The target is a metal-binding protein from Alphaproteobacteria.

Target sequence: MIRTTLAAFLSLATPALAAEPVTIWRSPGCGCCDAYADYLKNEGFDVTVIDDRNFDRRSVEMGVPERGIGCHLAMIDGYVVSGLVPSDIIERLLEERPDITGITLPGMPANAPGMAPQKTGSLRTYSFGPDGVEVYADE

Starting minibinder sequence: NEEEELEKARAILRPRARRLLDRAKDKLSRSTDPKKRAKLQEYIKAIEALQKKINQPDATVATLLKINIKIRQLMRKIWAL

Modelled complex:
């Protein structure tokens, strides 16, 4: 017995574009982390920052390779994003939705967003997950 | 209201289009392959046209949603080059 409830799904047709939520864990007083959060806001993301003096431990617990830990930890639509990853690489991640745990840009390279207003030159980002670590982007 | 939804959509689309334009221009500056260069030049012109449409005063939310689809299609093409 099929009810009329299936016909009601057409009443609200147009969800507007919504800014992608980003949660960032970082050490209090991290200047490059604040600059990176502002960078992502200007790139159209909806950023929430959480102070966590142990974000590096959280990063390892979430699967970031110890040698690849960035200067902060983010979560974006179920992906772990460690470090100062440029917004176009994040957008690629969300478009491709690969079967990985996350991506990381290790350290604090001087040419990464947050250290500079925008990415300059090339940056190497690694994917990580159950199948290991690979270069995700070198650009 | 409609004006608020329009500006929320623009706040997402403007940086999205700019990022894609910057990537296309960077790839063009590094490429010596004439076929790849010609495609990138075509895509750059398309992105610039979409940027103008995003900012048109008479744009609607429906138009902006269609523009987003075109941007995502161009994104996939540019990433493949």
């Amino acid at each position: 017995m099929i009810r009329t409830t299936l016909a009601a799904f057409l009443s609200l047709a147009t969800p507007a574009l919504a800014a992608e939520p980003v949660t960032i864990w970082r050490s209090p007083g991290c200047g490059c982390c604040d600059a990176y959060a502002d960078y992502l806001k200007n790139e159209g993301f909806d950023v929430t920052v959480i102070d966590d003096r142990n974000f590096d431990r959280r990063s390892v617990e979430m699967g970031v390779p110890e040698r690849g830990i960035g200067c902060h930890l983010a979560m974006i639509d179920g992906y772990v994003v460690s470090g100062l990853v440029p917004s176009d690489i994040i957008e690629r991640l969300l478009e491709e939705r690969p079967d990985i745990t996350g991506i990381t840009l290790p350290g604090m390279p001087a040419n990464a967003p947050g250290m500079a207003p925008q990415k300059t030159g090339s940056l190497r980002t690694y994917s990580f997950g159950p199948d290991g670590v690979e270069v995700y982007a070198d650009e | 209201n409609e004006e608020e939804e329009l500006e929320k959509a623009r706040a997402i689309l403007r940086p999205r289009a700019r990022r894609l334009l910057d990537r296309a221009k960077d790839k063009l500056s590094r490429s010596t392959d004439p076929k790849k260069r010609a495609k990138l030049q075509e895509y750059i012109k398309a992105i610039e046209a979409l940027q103008k449409k995003i900012n048109q005063p008479d744009a609607t939310v429906a138009t902006l949603l269609k523009i987003n689809i075109k941007i995502r299609q161009l994104m996939r093409k540019i990433w493949a080059l």

All structures and outcomes here were computed, and none was measured in an experiment.

What M75I produced was tighter predicted binding. In the binder's helix 3, isoleucine lay against target E91 and E95 just as methionine had, and its stiffer, branched side chain may have fitted their aliphatic stems better. Binder R23 also settled against target E139, although binder D26 drew near that like charge. This candidate became the parent sequence.

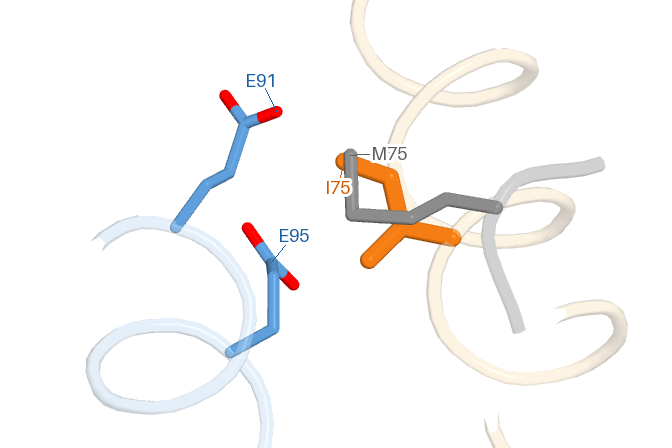
M75I beside target E91 and E95, with the old side chain gray, the new one orange and target residues blue. The close-ups each come from a single predicted structure, whose polar contacts are dashed; the discussion ignores those that don't recur across predictions.

For P15M, R16M, R18A and L65I together, the prediction was far weaker binding. The candidate could not be placed reliably on the target. In helix 1, binder P15 had rested on target E43, while R16 and R18 had formed salt bridges to target E91 and E43. In helix 3, L65 had covered target P15, A16 and L17. Losing two bridges was a plausible cause, though no substitution was isolated.

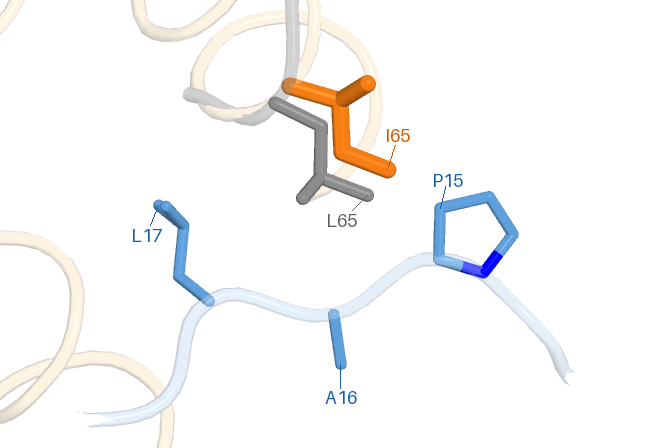
L65I laid onto the parent's pose, near target P15, A16 and L17.

The candidate with R23K, K27R, V61N and K77L was predicted to bind better. K23 retained the bridges to target D88 and E139, and R27 added one to E139, where lysine had made no lasting contact. N61 grazed target T14, P15 and A16, while position 77 stayed clear. Arginine's longer reach may have helped, but all four substitutions entered the parent sequence together.

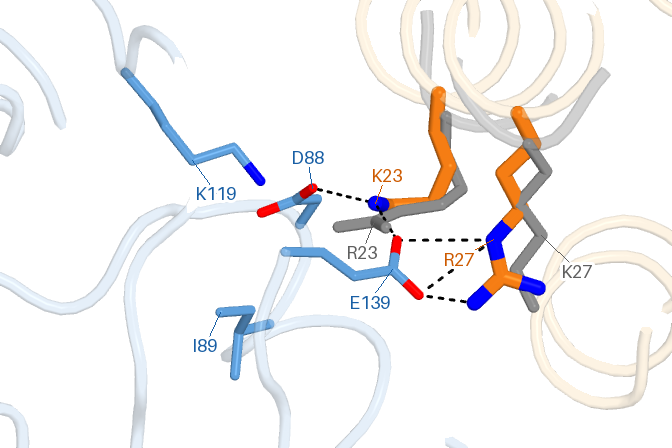
R23K and K27R with target D88, I89, K119 and E139.

What K23R, R27K, N61T and W79R yielded was much weaker predicted binding, with no dependable docking. Besides undoing the changes at 23 and 27 and altering peripheral N61, they removed the helix 3 tryptophan that lay across target D88, I89, R92 and E139. Arginine there would have replaced a broad ring with a positive charge near target R92, a possible source of the loss.

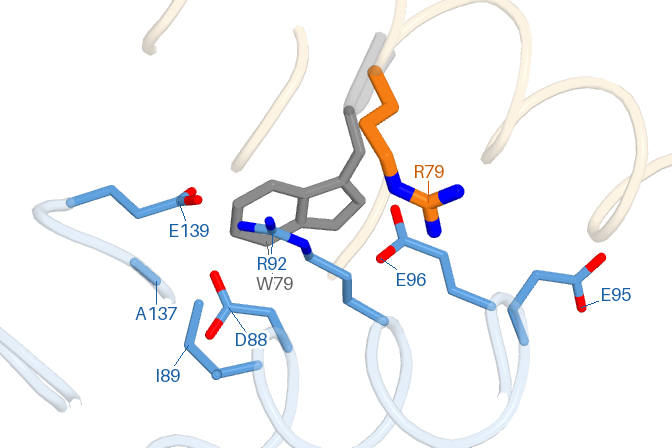
W79R with target D88, I89, R92, E95, E96, A137 and E139.

The call for R72K was that predicted binding went down. Like arginine, lysine in this helix 3 position lay against target E95 and bridged to it, so the contacts did not explain the decline. Arginine's flat guanidinium group may have engaged the carboxylate better.

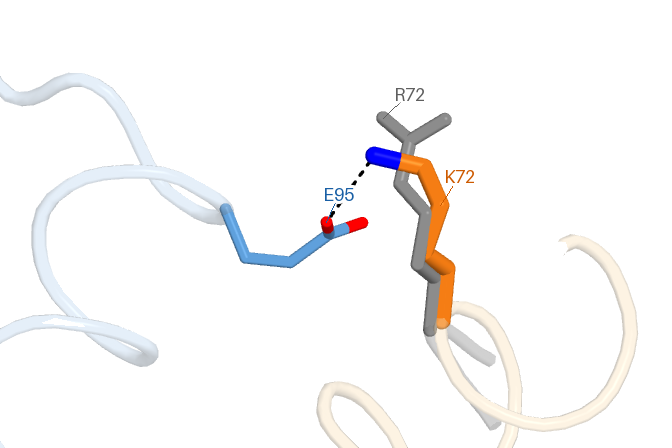
R72K beside target E95.

The candidate carrying L13D, P15Q, R27N and N68T was judged far worse in predicted binding. Its position on the target was unresolved. Binder L13 and N68 had flanked target L17, binder P15 had met target E43, and R27 had bridged to target E139. Aspartate beside a hydrophobic leucine was probably costly, as the lost bridge may have been.

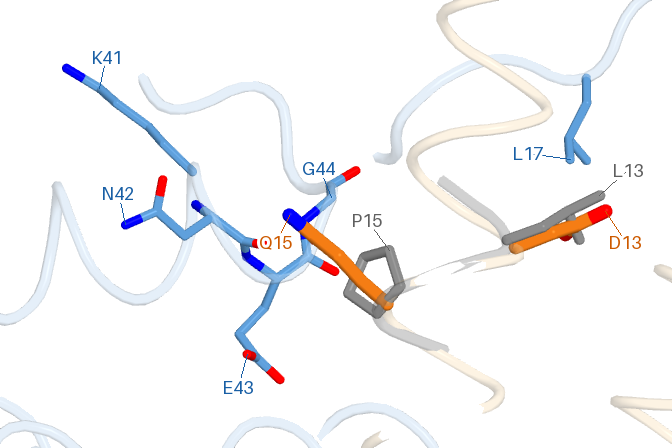
P15Q and L13D laid onto the parent's pose, with target L17, K41, N42, E43 and G44.

What came of R16E, R18Y, R19Y and R27D was far weaker predicted binding, and no trustworthy complex. These helix 1 arginines had supplied bridges to target E43, E91 and E139. Removing their positive charges and adding two negative ones probably set the binder against an acidic surface.

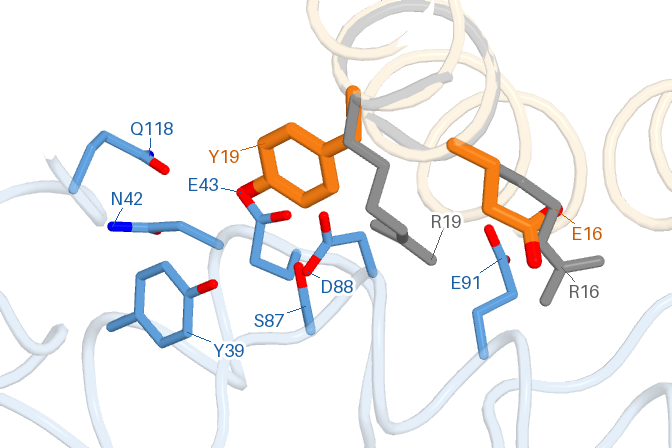
R19Y and R16E laid onto the parent's pose, near target E43, S87, D88 and E91.

For A11K, R30K and I69A, predicted binding went up. In helix 1, K11 only brushed target G44, as alanine had, and K30 gained a faint contact with target S122. Position 69 in helix 3 made no lasting contact before or after. These small differences did not account for the gain, and all three substitutions passed into the parent sequence.

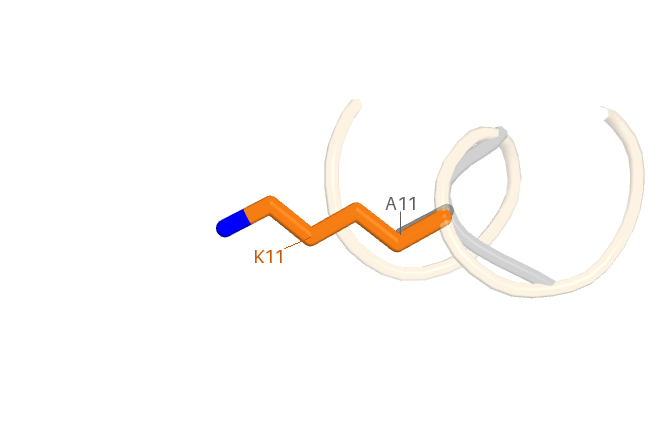
A11K, with no target residue close enough to be drawn.

The verdict on R19Y alone was strongly detrimental to predicted binding. No reliable arrangement emerged. R19 had bridged target E43 and E91, hydrogen-bonded to the E43 backbone and lain against S87 and D88. A neutral, rigid tyrosine presumably could not reproduce this network, and it was enough to cause a large loss without the three substitutions that had accompanied it earlier.

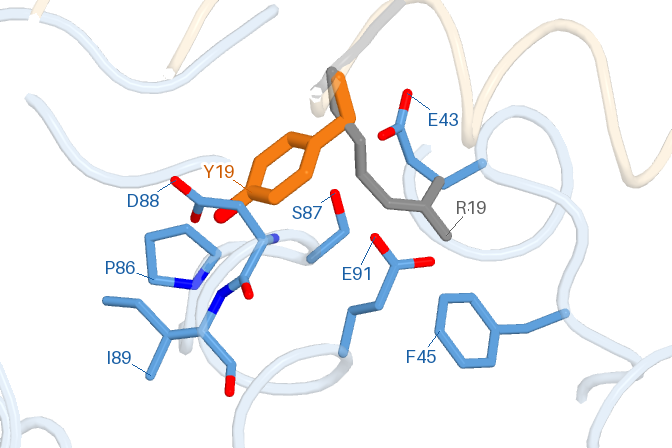
R19Y laid onto the parent's pose, with target E43, S87, D88 and E91.

What K11N, P15H, R27D and R72Y produced was much weaker predicted binding, with the docking left uncertain. Binder K11 and P15 had adjoined target G44 and E43, while R27 and R72 had bridged to target E139 and E95. Both bridging charges were gone, and aspartate at 27 would likely have repelled E139.

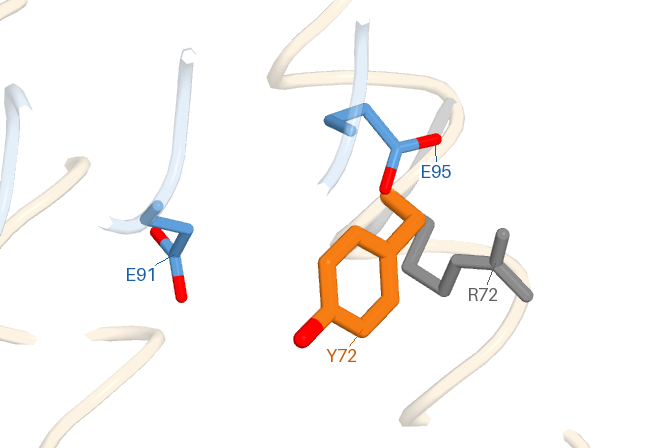
R72Y laid onto the parent's pose, beside target E91 and E95.

The call for R18W was a steep fall in predicted binding. Arginine had bridged from helix 1 to target E43, whereas tryptophan found no stable partner. The bridge therefore appeared important, although the ring's bulk could also have contributed.

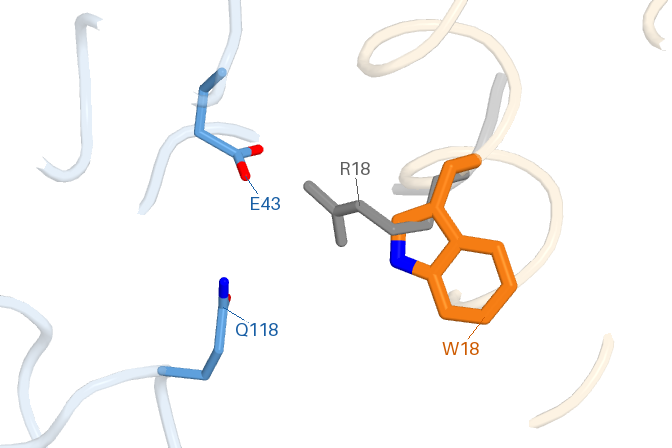
R18W with target E43 and Q118.

The candidate with N1S, E3Q and E5Q proved about equal to the parent sequence in predicted binding. None of these N-terminal positions had held a lasting contact, and only Q5 came to graze the target, at A16. Two negative charges so far from the salt bridges seemed to matter little.

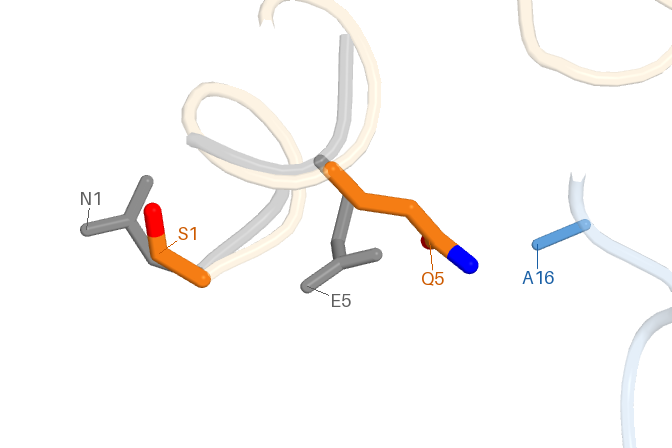
E5Q and N1S with target A16.

What E5Q produced on its own was essentially unaltered predicted binding. Glutamine rested against target A16, which glutamate had not, while binder L65 lost contact with target P15. The two changes may have offset each other, and the parent sequence was kept.

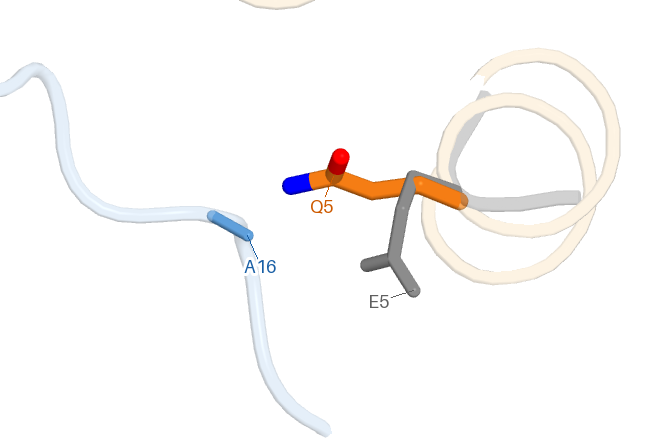
E5Q beside target A16.

For A9G, R27S, N61H and R72M, predicted binding dropped sharply, and the binder could not be positioned with confidence. Binder A9 had touched target L17, and N61 had skimmed the same loop. Glycine removed a methyl group and may have loosened helix 1, while serine and methionine could not replace the bridges to target E139 and E95.

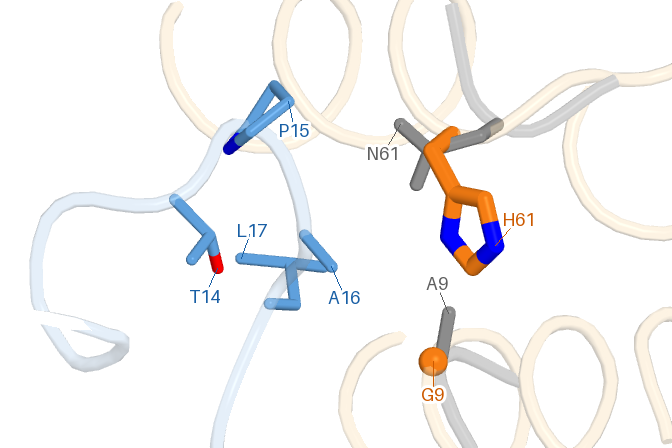
N61H and A9G with target T14, P15, A16 and L17.

The candidate bearing R16N, N61R, R72K and R76S was judged far poorer in predicted binding, with no credible docking. It gave up the side chains bridging from position 16 to target E91 and from 76 to target E95, and put a long, charged residue beside the target's L17 loop. R72K had been unfavorable alone, and the other substitutions probably deepened the loss.

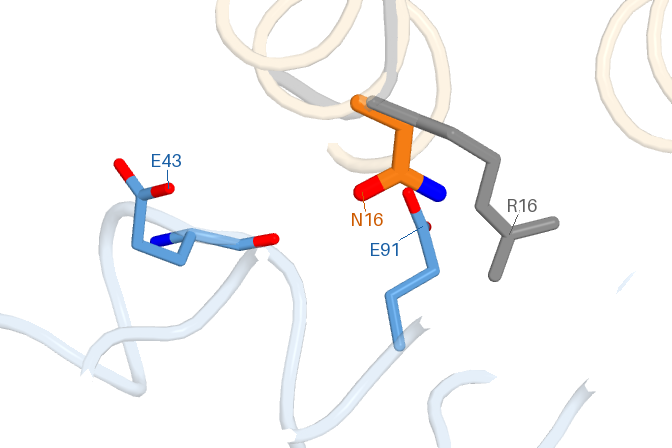
R16N laid onto the parent's pose, near target E43 and E91.

What K23R produced alone was about the same predicted binding. Arginine kept the bridge to target E139, lost the contacts with D88 and no longer sat near the like charge of target K119. Binder R27 also lost its bridge to E139. Either basic residue thus seemed acceptable at 23, and that one bridge from 27 appeared dispensable in this setting. Lysine was retained.

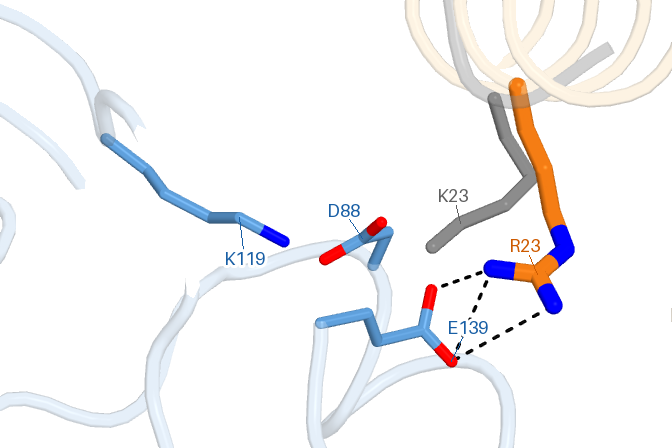
K23R with target D88, K119 and E139.

The call for R19K was that predicted binding fell far. Lysine preserved the bridges to target E43 and E91 and the backbone hydrogen bond, and even added a hydrogen bond to target S87. Elsewhere, binder W79 reached target A137, while K23 and I75 lost their close fit against target D88 and E91. These shifts hardly explained so large a loss. With tyrosine also unfavorable, position 19 appeared to need arginine's shape as well as its charge.

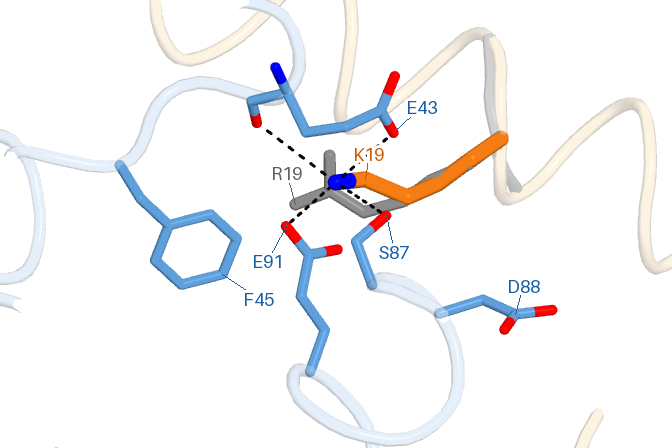
R19K with target E43, F45, S87, D88 and E91.

The verdict on K11W, K30H, I75Q and W79Y was strongly detrimental to predicted binding. W11 gained contacts with target A19, G44 and F45 and a hydrogen bond to the K41 backbone, while H30 lost touch with target S122. Of their former target partners, Q75 kept only E95 and Y79 only R92. Binder R19 and R72 engaged target E91 further, but R16 and K23 lost packing contacts and R27 lost its bridge. The new contacts at the edge apparently could not offset the thinner packing along helix 3.

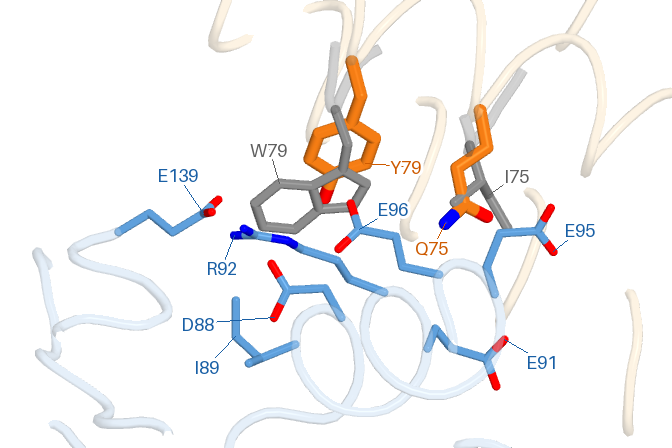
W79Y and I75Q with target D88, I89, E91, R92, E95, E96 and E139.

The best design carried A11K, R23K, K27R, R30K, V61N, I69A, M75I and K77L. It was predicted to bind far better than the starting design, with a confidently modelled interface.

Final sequence: NEEEELEKARKILRPRARRLLDKAKDRLSKSTDPKKRAKLQEYIKAIEALQKKINQPDATNATLLKINAKIRQLIRLIWAL

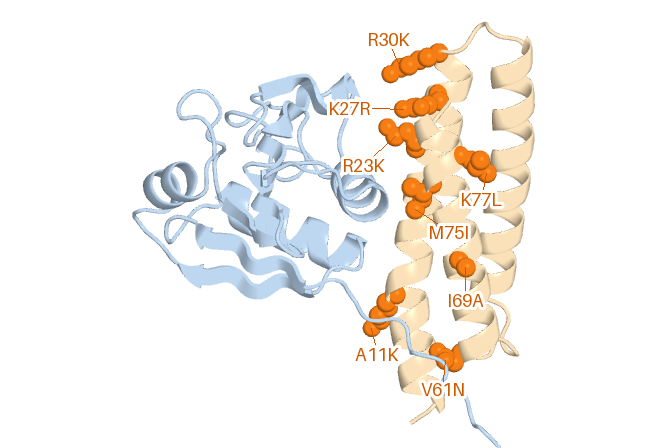
The final complex, with the target pale blue, the binder pale orange and side chains that differ from the start as orange spheres.

The predictions favored a binder that met this target's acidic surface with positive side chains. The clearest evidence was for arginine at binder position 19, between target E43 and E91, at 18, facing E43, and at 72, facing E95. Binder R16, R27 and R76 supplied further bridges to target E91, E139 and E95, though none was substituted alone, and position 23 accepted lysine or arginine.

The favored packing placed binder I75 against target E91 and E95, and W79 across target D88, I89, R92 and E139. Binder A9, I12, L13, L65 and N68 formed a mostly nonpolar cradle for target L17. Only the preference for isoleucine over methionine at 75 was isolated, so the case for the others rested on contacts and combined substitutions. The binder's N-terminus tolerated the polar changes tried.

The predictions disfavored aromatic replacements at 18 and 19, lysine at 19 or 72 despite its conserved charge, and combinations that stripped several salt bridges, faced the target's acids with more acids or shrank the packing at 75 and 79.